# Editing an antibody against a Brevundimonas DUF6916 protein

The target is a DUF6916 family protein from Brevundimonas, or possibly one domain of it: MKLLAIQDFAAARNQTFDLTMGADTSMPLTLVEVKSLSPTLAPGTMRAPFSLMFRSQSAVVLPQKIYGLRNAVMGALQVFLVPVARDREGIVYQAVFN

Its site spans a helix, several strands and nearby loops, mixing hydrophobic patches with charged side chains.

The binder starts as this antibody Fv: VH: EVQLQQSGPELVQPGASVKISCKTSGYTYGSHTTHWVKQSHGKSLEWIGGIEAFNGIKSYKQSFKDKATLTVDKSSSTAYMELNSLTSEDSAVYYCATSDFLYWGQGTLVTVSA VL: DILLTQSPAILSVSPGERVSFSCRASQSISVSLHWFQQRINGSPRLLIEYVTVKVSGIPSRFSGSGSGTDFTLTINSVESEDIADYYCQQVYSKPYTFGSGTKLEIK

Predicted complex (target, then binder):
């Protein structure tokens, strides 16, 4: 599996990523923001760190953990999601890639 | 589609303040950071700062920290930038931008007269 | 602050020619570089993000390359509608910064 880069997600901005909840159950997330983060000081990092923001329209707040996501272009991914905001339009989750 | 509408031009005296608005339409407000950018006549672009609408976190270029104040009003989907203690060096076009600089407002001309 | 140096300040080319815009960073910014077009009296328009990712709707004649400190925007066959100022921007670390721009002229 190749190392994911910020460019892969930038190309997928505003696309749907289906979060796998069960064998036949999924929840759609929209990738709404892709931003570079300040680099770590650790030498030899394989990629620049970046942050993704996903929006769910569900009222249910998912706990922070690793979830399986699927996108038509990027395929299957394992992503650590953290809920960071909630409003009447749903929930915003953050994923950070180092 | 997504549109950012900025308030109209301002002609002001030195020492005054101005508050520029940037109204977002076309998608869910609060999912995106609003950035503010200055462009003096015939010059390059200068990032002023940004505000994350969903959590209120702000960041500023150091030279603008005491010049600009960024706020948001979620109920009207509007971001604001207030510039204080204006001088002729503040005369410029000011832009808002969102969705990782993909969408830009039309610009607001601020002219500080002598 | 990270300095972006664009060269040359003015490019003057004939229609149909290939043109390249240079942007050099004062330190490595990995791939965290964007390219913008700004026509006279217009707002900046994002062309390419993260060096190579072309924004939807941008003509195929535009492309970007580079990494680290040296970056290039290329127009394969310049058209009259491409007359504009072109800016690079780094989003590697705050404060975000822009280059001084390169003006494209058509002879």
């Amino acid at each position: 599996m190749k190392l994911l880069a910020i460019q892969d997600f930038a190309a997928a901005r505003n696309q749907t990523f289906d979060l796998t909840m069960g064998a036949d159950t999924s929840m759609p997330l929209t990738l709404v923001e892709v931003k570079s983060l300040s680099p770590t000081l650790a030498p030899g990092t394989m990629r620049a760190p970046f942050s993704l923001m996903f929006r769910s329209q569900s009222a249910v707040v998912l706990p922070q953990k690793i979830y399986g996501l699927r996108n038509a272009v990027m395929g299957a991914l394992q992503v650590f999601l953290v809920p960071v905001a909630r409003d009447r339009e749903g929930i915003v989750y953050q994923a950070v890639f180092n | 589609e997504v549109q950012l509408q900025q308030s109209g031009p301002e002609l002001v005296q030195p020492g005054a303040s101005v508050k520029i608005s940037c109204k977002t339409s076309g998608y869910t407000y609060g999912s995106h950071t609003t950035h503010w950018v200055k462009q003096s006549h015939g010059k390059s672009l200068e990032w002023i700062g940004g505000i994350e609408a969903f959590n209120g976190i702000k960041s500023y270029k150091q030279s603008f920290k005491d010049k600009a104040t960024l706020t948001v009003d979620k109920s009207s989907s509007t971001a604001y930038m207030e510039l204080n203690s204006l001088t002729s060096e503040d005369s410029a076009v000011y832009y808002c931008a969102t969705s990782d600089f993909l969408y830009w407002g039309q610009g607001t001309l601020v002219t500080v007269s002598a | 602050d990270i300095l972006l140096t664009q060269s040359p300040a003015i490019l003057s080319v004939s229609p149909g020619e290939r043109v390249s815009f240079s942007c050099r960073a004062s330190q490595s910014i990995s791939v965290s570089l964007h390219w913008f077009q700004q026509r006279i009296n217009g707002s900046p328009r994002l062309l390419i993000e993260y060096v190579t990712v072309k924004v939807s709707g941008i003509p195929s004649r535009f492309s970007g390359s580079g990494s680290g400190t040296d970056f290039t925007l290329t127009i394969n066959s310049v058209e009259s509608e491409d007359i504009a100022d072109y800016y690079c921007q780094q989003v590697y670390s705050k404060p975000y910064t822009f280059g001084s721009g390169t003006k494209l002229e058509i002879k």

Structures and binding effects here are model predictions, and experiments might show something different. Numbering is sequential along each chain. Antibody residues are marked heavy or light, and all others belong to the target. Each mutant is built on and compared with the working design, the best so far.

1. Heavy Y29F and S31Y with light S30R and V53A are predicted to weaken binding greatly. Light V53, in CDR-L2, rests against the helix at Q7, A10 and A11, and alanine would cover less of it. No reliable pose emerges, so the cause is uncertain.

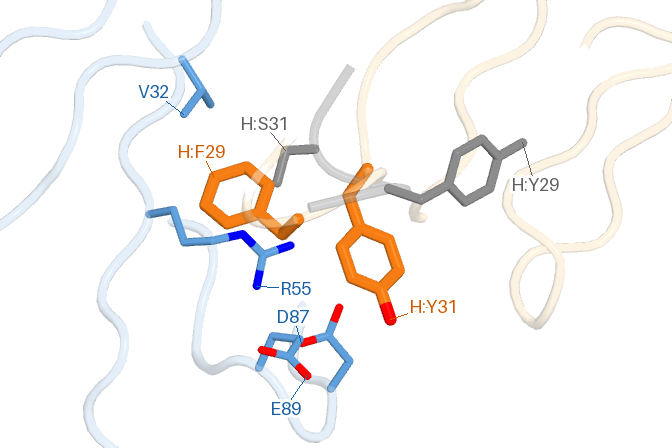
Heavy S31Y and Y29F on the earlier pose, near V32, R55, D87 and E89, with old side chains gray, new ones orange and target residues blue. Only one of the repeated predictions is pictured each time, with dashes for its possible hydrogen bonds; some don't hold up in repeat predictions, and the text doesn't count them.

2. With heavy T33A, S99G and D100N plus light V91Y, predicted affinity decreases sharply. The mutant cannot be placed confidently, but alanine cannot keep heavy T33's hydrogen bond to E33, nor neutral asparagine the salt bridge from heavy D100 in CDR-H3 to R13.

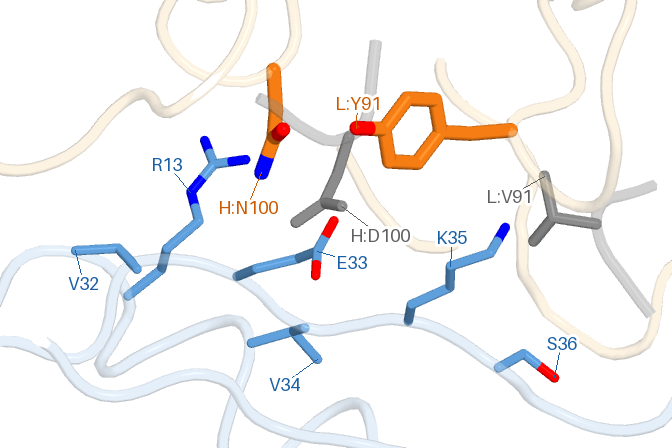
Heavy D100N and light V91Y near R13, V34 and S36.

3. Heavy S31E, T33Y and S99Y underperform badly in silico. No dependable pose results. Two added rings may crowd the interface, and the new glutamate may repel E33, which heavy S31 grazes.

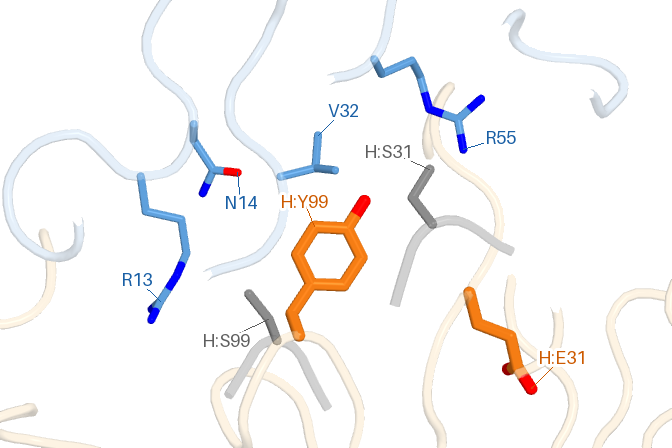
Heavy S31E and S99Y near R13, V32 and R55.

4. Heavy Y29F, T33S and F54I with light V91I lower predicted affinity. Heavy F29 gains packing against V32, E33, M53 and V92. That is apparently outweighed as heavy S33 loses the E33 hydrogen bond, heavy H32 leaves V32, and heavy I54 only brushes V84 and A85, where the ring had packed.

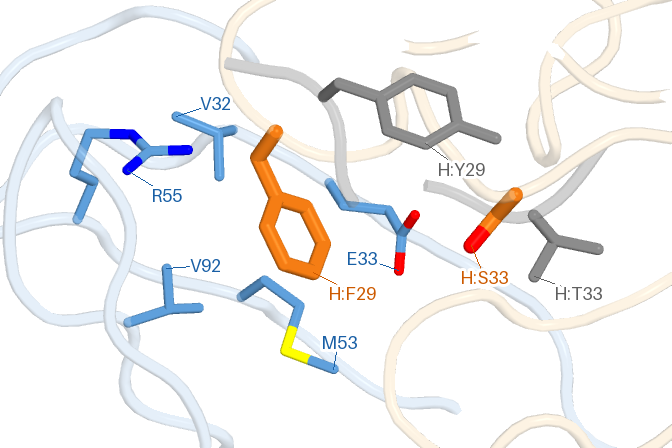
Heavy Y29F and T33S near V32, E33 and M53, old binder superposed.

5. Heavy H32I and S99K with light S30T and Y50G greatly weaken predicted binding. Light Y50 lies against I6, Q7, A10 and S36 and hydrogen-bonds to the S36 backbone. Glycine probably leaves a cavity, though there is no trustworthy pose to check.

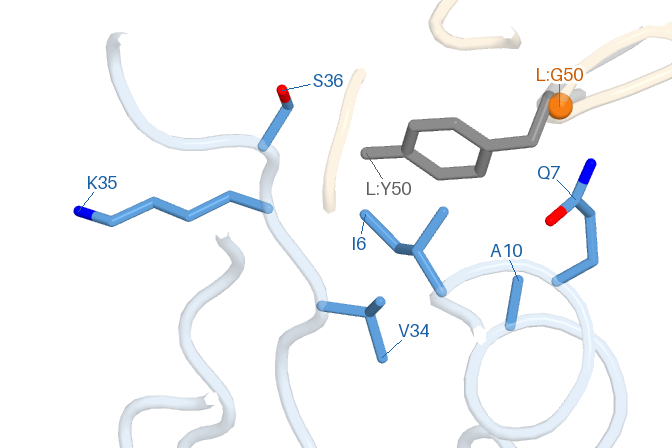
Light Y50G on the earlier pose, near I6, A10 and S36.

6. Predicted affinity falls steeply with heavy G30I, T33R and F54Y plus light Y50D. The binding geometry is unresolved. Aspartate would put charge where light Y50 covers nonpolar surface, and heavy R33 may be too long for threonine's place beside E33.

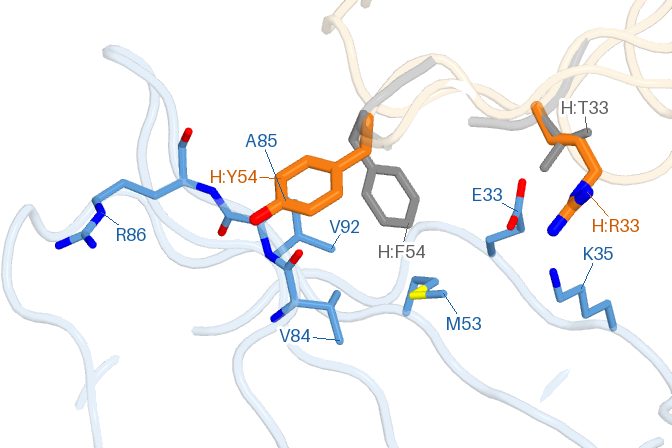
Heavy F54Y and T33R on the earlier pose, near E33, K35 and V84.

7. Heavy F54Y with light S30D and K94E is predicted to strengthen binding, and this becomes the working design. In CDR-H2, heavy Y54 trades packing on V84 and A85 for V92 and a hydrogen bond to R55. In CDR-L1, where serine had no steady partner, light D30 meets R47 and A48 and hydrogen-bonds to the A48 backbone, a role that suits a short carboxylate. Light E94 makes no lasting contact, and heavy H32 leaves V32.

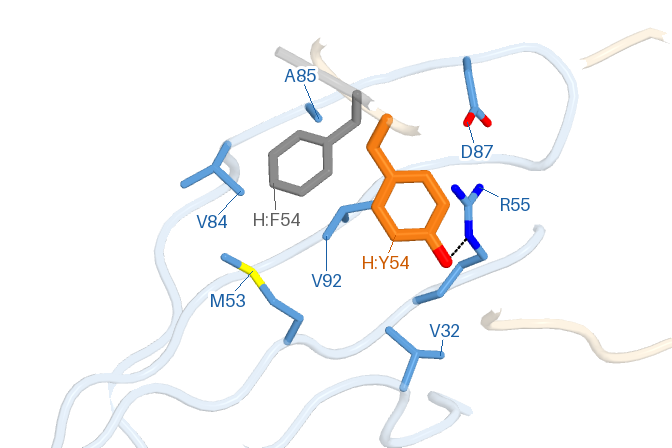
Heavy F54Y near R55, V84, A85 and V92.

8. Heavy Y29F, G30T and I57K underperform in silico. Heavy T30 gains a hydrogen bond to D87 and heavy T28 one to E89, but heavy F29 loses tyrosine's packing on target T30. Surface hydrogen bonds compete with water and may not repay lost packing.

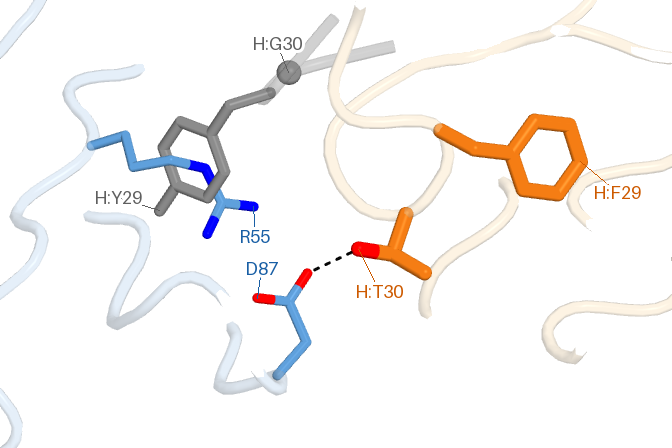
Heavy Y29F and G30T near R55 and D87, old binder superposed.

9. Heavy L102T with light D30Y and T52S sharply decreases predicted affinity. Heavy T102 gains a hydrogen bond to R13. Light Y30 still touches A48 but gives up R47 and the backbone hydrogen bond, plausibly the costlier change.

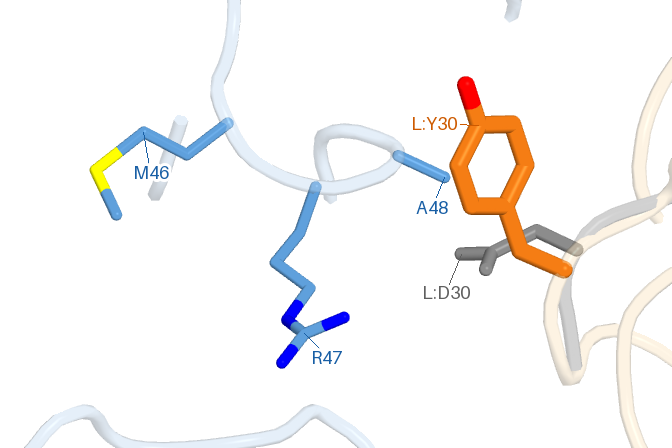
Light D30Y near M46, R47 and A48.

10. Predicted binding weakens with heavy Y29H and G30L plus light D30W. Tryptophan spreads across T45, M46, R47 and A48, yet the backbone hydrogen bond disappears and light Y92 leaves A48. This loop may reward a well-placed acceptor over bulk.

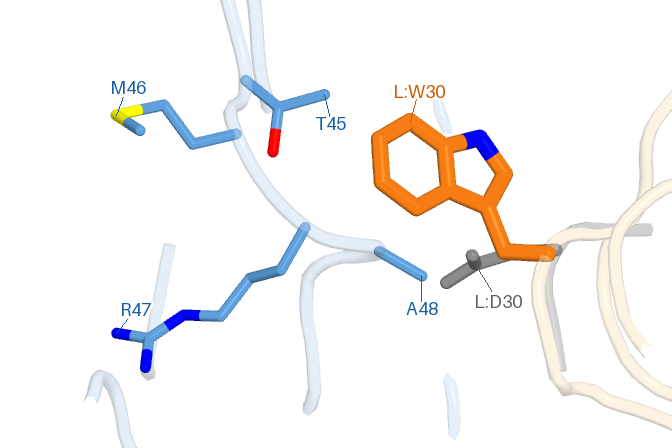
Light D30W near T45, M46, R47 and A48.

11. Light E49L, Y50R and Y96L underperform severely in silico. No convincing pose is found. Leucine cannot keep the salt bridge from framework residue light E49 to R13, and arginine would replace the helix-covering ring with positive charge.

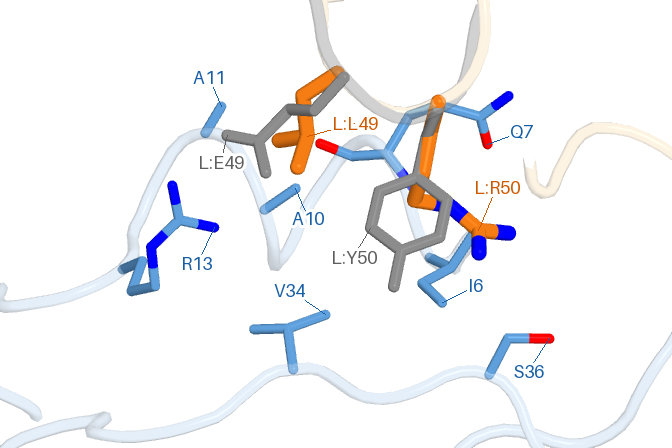
Light Y50R and E49L on the earlier pose, near I6, A10 and R13.

12. Heavy Y29Q with light D30F and S32N is predicted to weaken binding greatly. Light N32 preserves the hydrogen bond to S36, and heavy Q29 gains one to R55. Light F30 rests on M46 without the A48 backbone bond, again suggesting that aspartate matters.

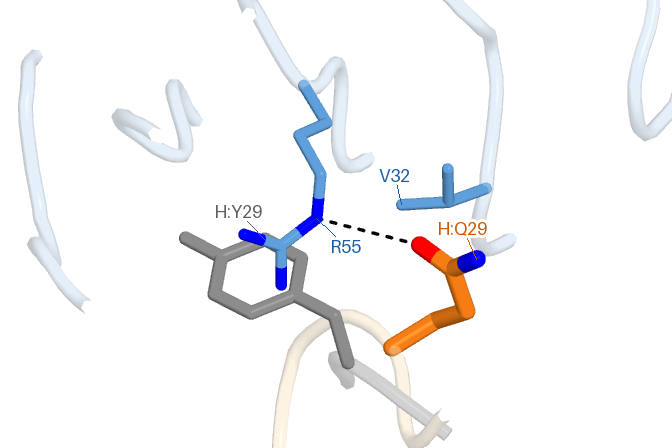
Heavy Y29Q near V32 and R55, old binder superposed.

13. Heavy Y29F and Y54F with light E94K leave predicted affinity about unchanged and are not kept. Heavy F54 exchanges R55 and V92 for A85, and heavy F29 leaves target T30. Undoing two of mutant 7's edits costs little here, which points to light D30 as that gain's source, although heavy Y29F clouds the comparison.

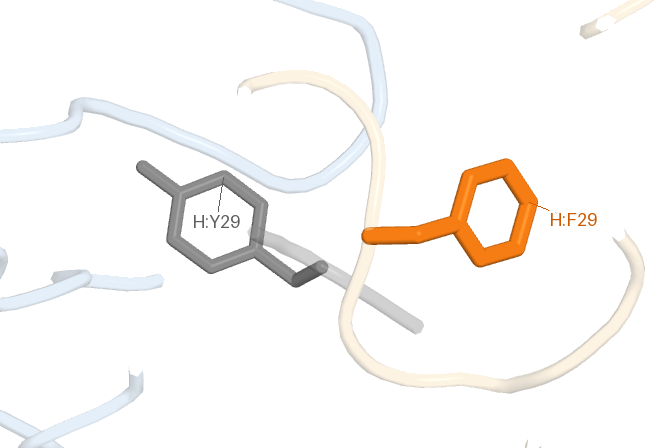
Heavy Y29F, old binder superposed, with no target residue close enough to draw.

14. With heavy Y29R and T33V plus light Y50L, predicted affinity drops steeply. Light L50 retains I6 and its main-chain bond to Q7, but loses packing on A10 and S36 and hydrogen bonds to the V34 and S36 backbone. Hydrophobicity alone seems a poor substitute for tyrosine's ring and hydroxyl.

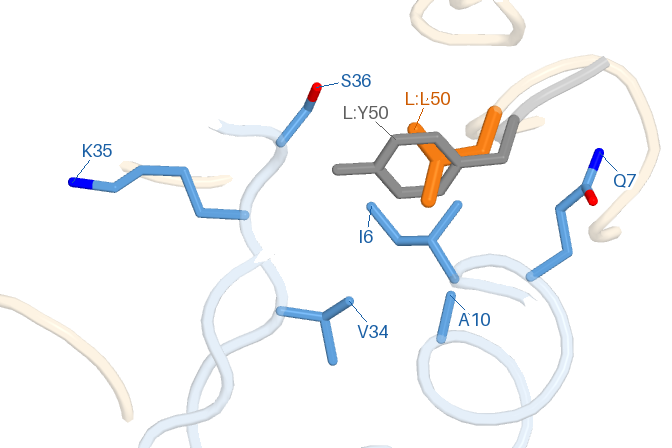
Light Y50L near I6, A10, V34 and S36.

15. Heavy T33S and Y54V with light Y92R decrease predicted affinity. Heavy S33 gains a hydrogen bond to K35, but the short heavy V54 scarcely reaches the target. In CDR-L3, light R92 loses tyrosine's contact with P39, a natural partner for an aromatic ring, and light D30 loses its A48 bond.

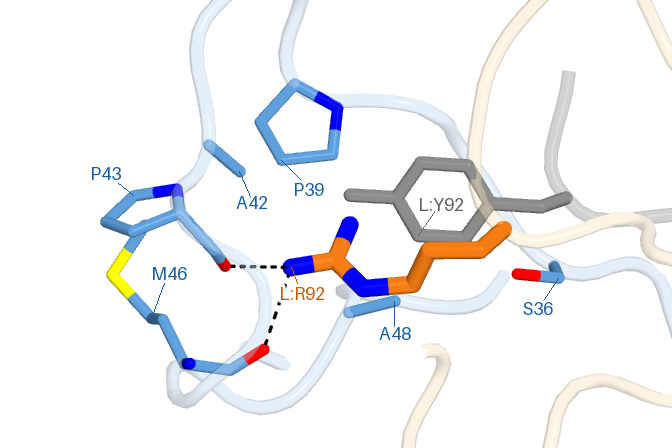
Light Y92R near P39, M46 and A48.

16. Heavy T28S, S31A and L102Q outperform the working design in silico and are carried forward. None of these positions has a steady contact before or after, though heavy Q102 grazes R13. Heavy Y29 newly packs against E33, M53 and V92, so the benefit may be indirect, with smaller neighbors letting CDR-H1 settle.

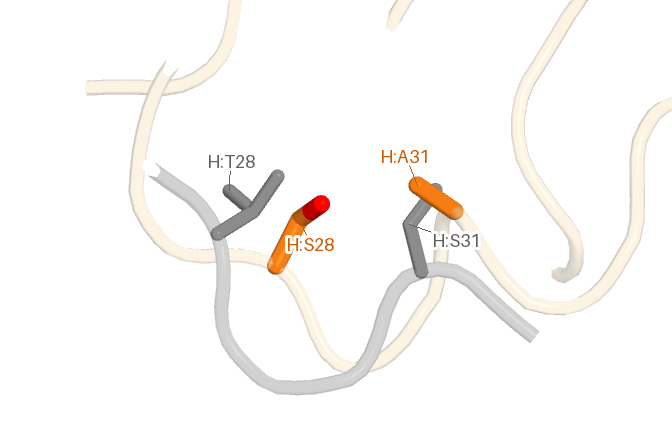
Heavy S31A and T28S, old binder superposed, with no target residue close enough to draw.

17. Heavy Y29K with light V31K and E49Q greatly weakens predicted binding. The pose is uncertain. Lysines would replace heavy Y29 on a largely hydrophobic patch and light V31 against Q7, while light Q49 lacks the charge to pair with R13.

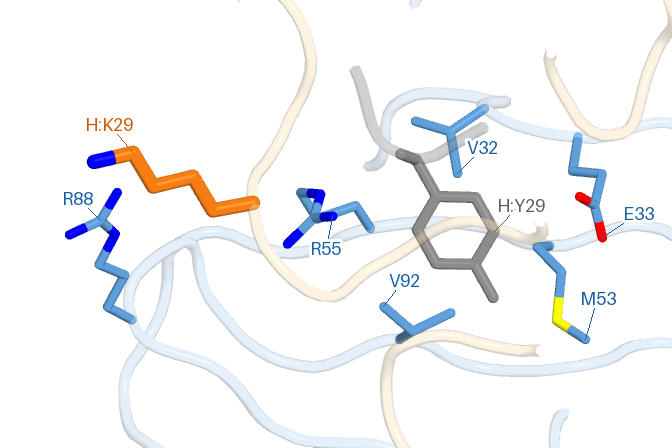
Heavy Y29K on the earlier pose, near V32, M53 and V92.

18. Predicted affinity increases with heavy G30I, A53I, I57V and D100P, which are all kept. Heavy I30 packs against A85 and D87, where glycine offered no side chain. Heavy I53 and V57 have no steady partners, and heavy P100 only skims R13 and V34. The pose shifts: heavy A31 gains V92 and heavy H32 gains V32 and E33, while heavy Y27 releases R55 and E89 and heavy Y29 releases E33. A reseated CDR-H1 may explain the gain, but no edit is isolated.

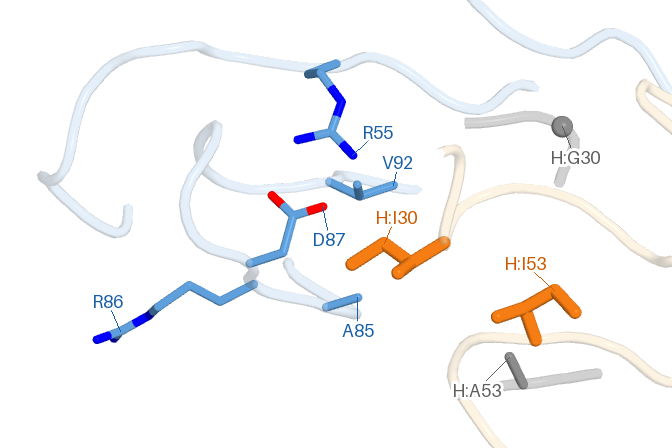
Heavy G30I and A53I near A85, D87 and V92, old binder superposed.

Mutant 18 is the best overall and far outperforms the start in silico. It carries heavy T28S, G30I, S31A, A53I, F54Y, I57V, D100P and L102Q, with light S30D and K94E.

Its sequence is: VH: EVQLQQSGPELVQPGASVKISCKTSGYSYIAHTTHWVKQSHGKSLEWIGGIEIYNGVKSYKQSFKDKATLTVDKSSSTAYMELNSLTSEDSAVYYCATSPFQYWGQGTLVTVSA VL: DILLTQSPAILSVSPGERVSFSCRASQSIDVSLHWFQQRINGSPRLLIEYVTVKVSGIPSRFSGSGSGTDFTLTINSVESEDIADYYCQQVYSEPYTFGSGTKLEIK

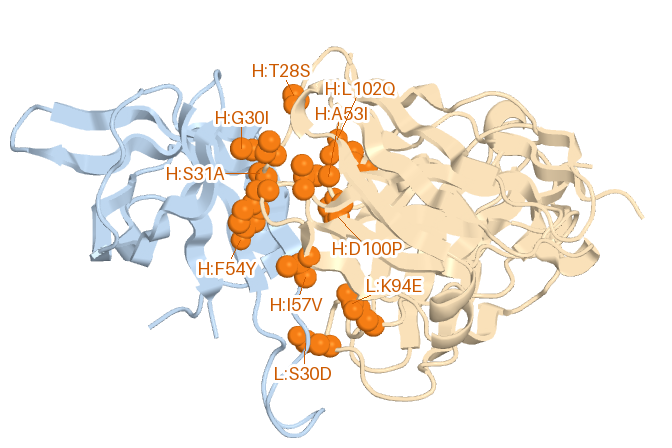
The final complex, with the target pale blue, the binder pale orange and side chains changed from the start as orange spheres.

The predictions favor a light chain that holds the helix with tyrosine at light 50, an acid at light 49 facing R13, and valines at light 31 and 53. Light S32 bonds to S36, while aspartate at light 30 and tyrosine at light 92 engage the loop residues A48 and P39. Across the strands, they favor nonpolar heavy I30 and small heavy A31, heavy H32 bonding to E33, an acid at heavy 52 facing K35, and either phenylalanine or tyrosine at heavy 54.

They disfavor replacing light Y50, neutralizing light E49, putting aromatic bulk at light 30 or removing the ring at heavy 54. Every mutant altering heavy T33 also underperforms. Because the edits always come in groups, these preferences remain inferences.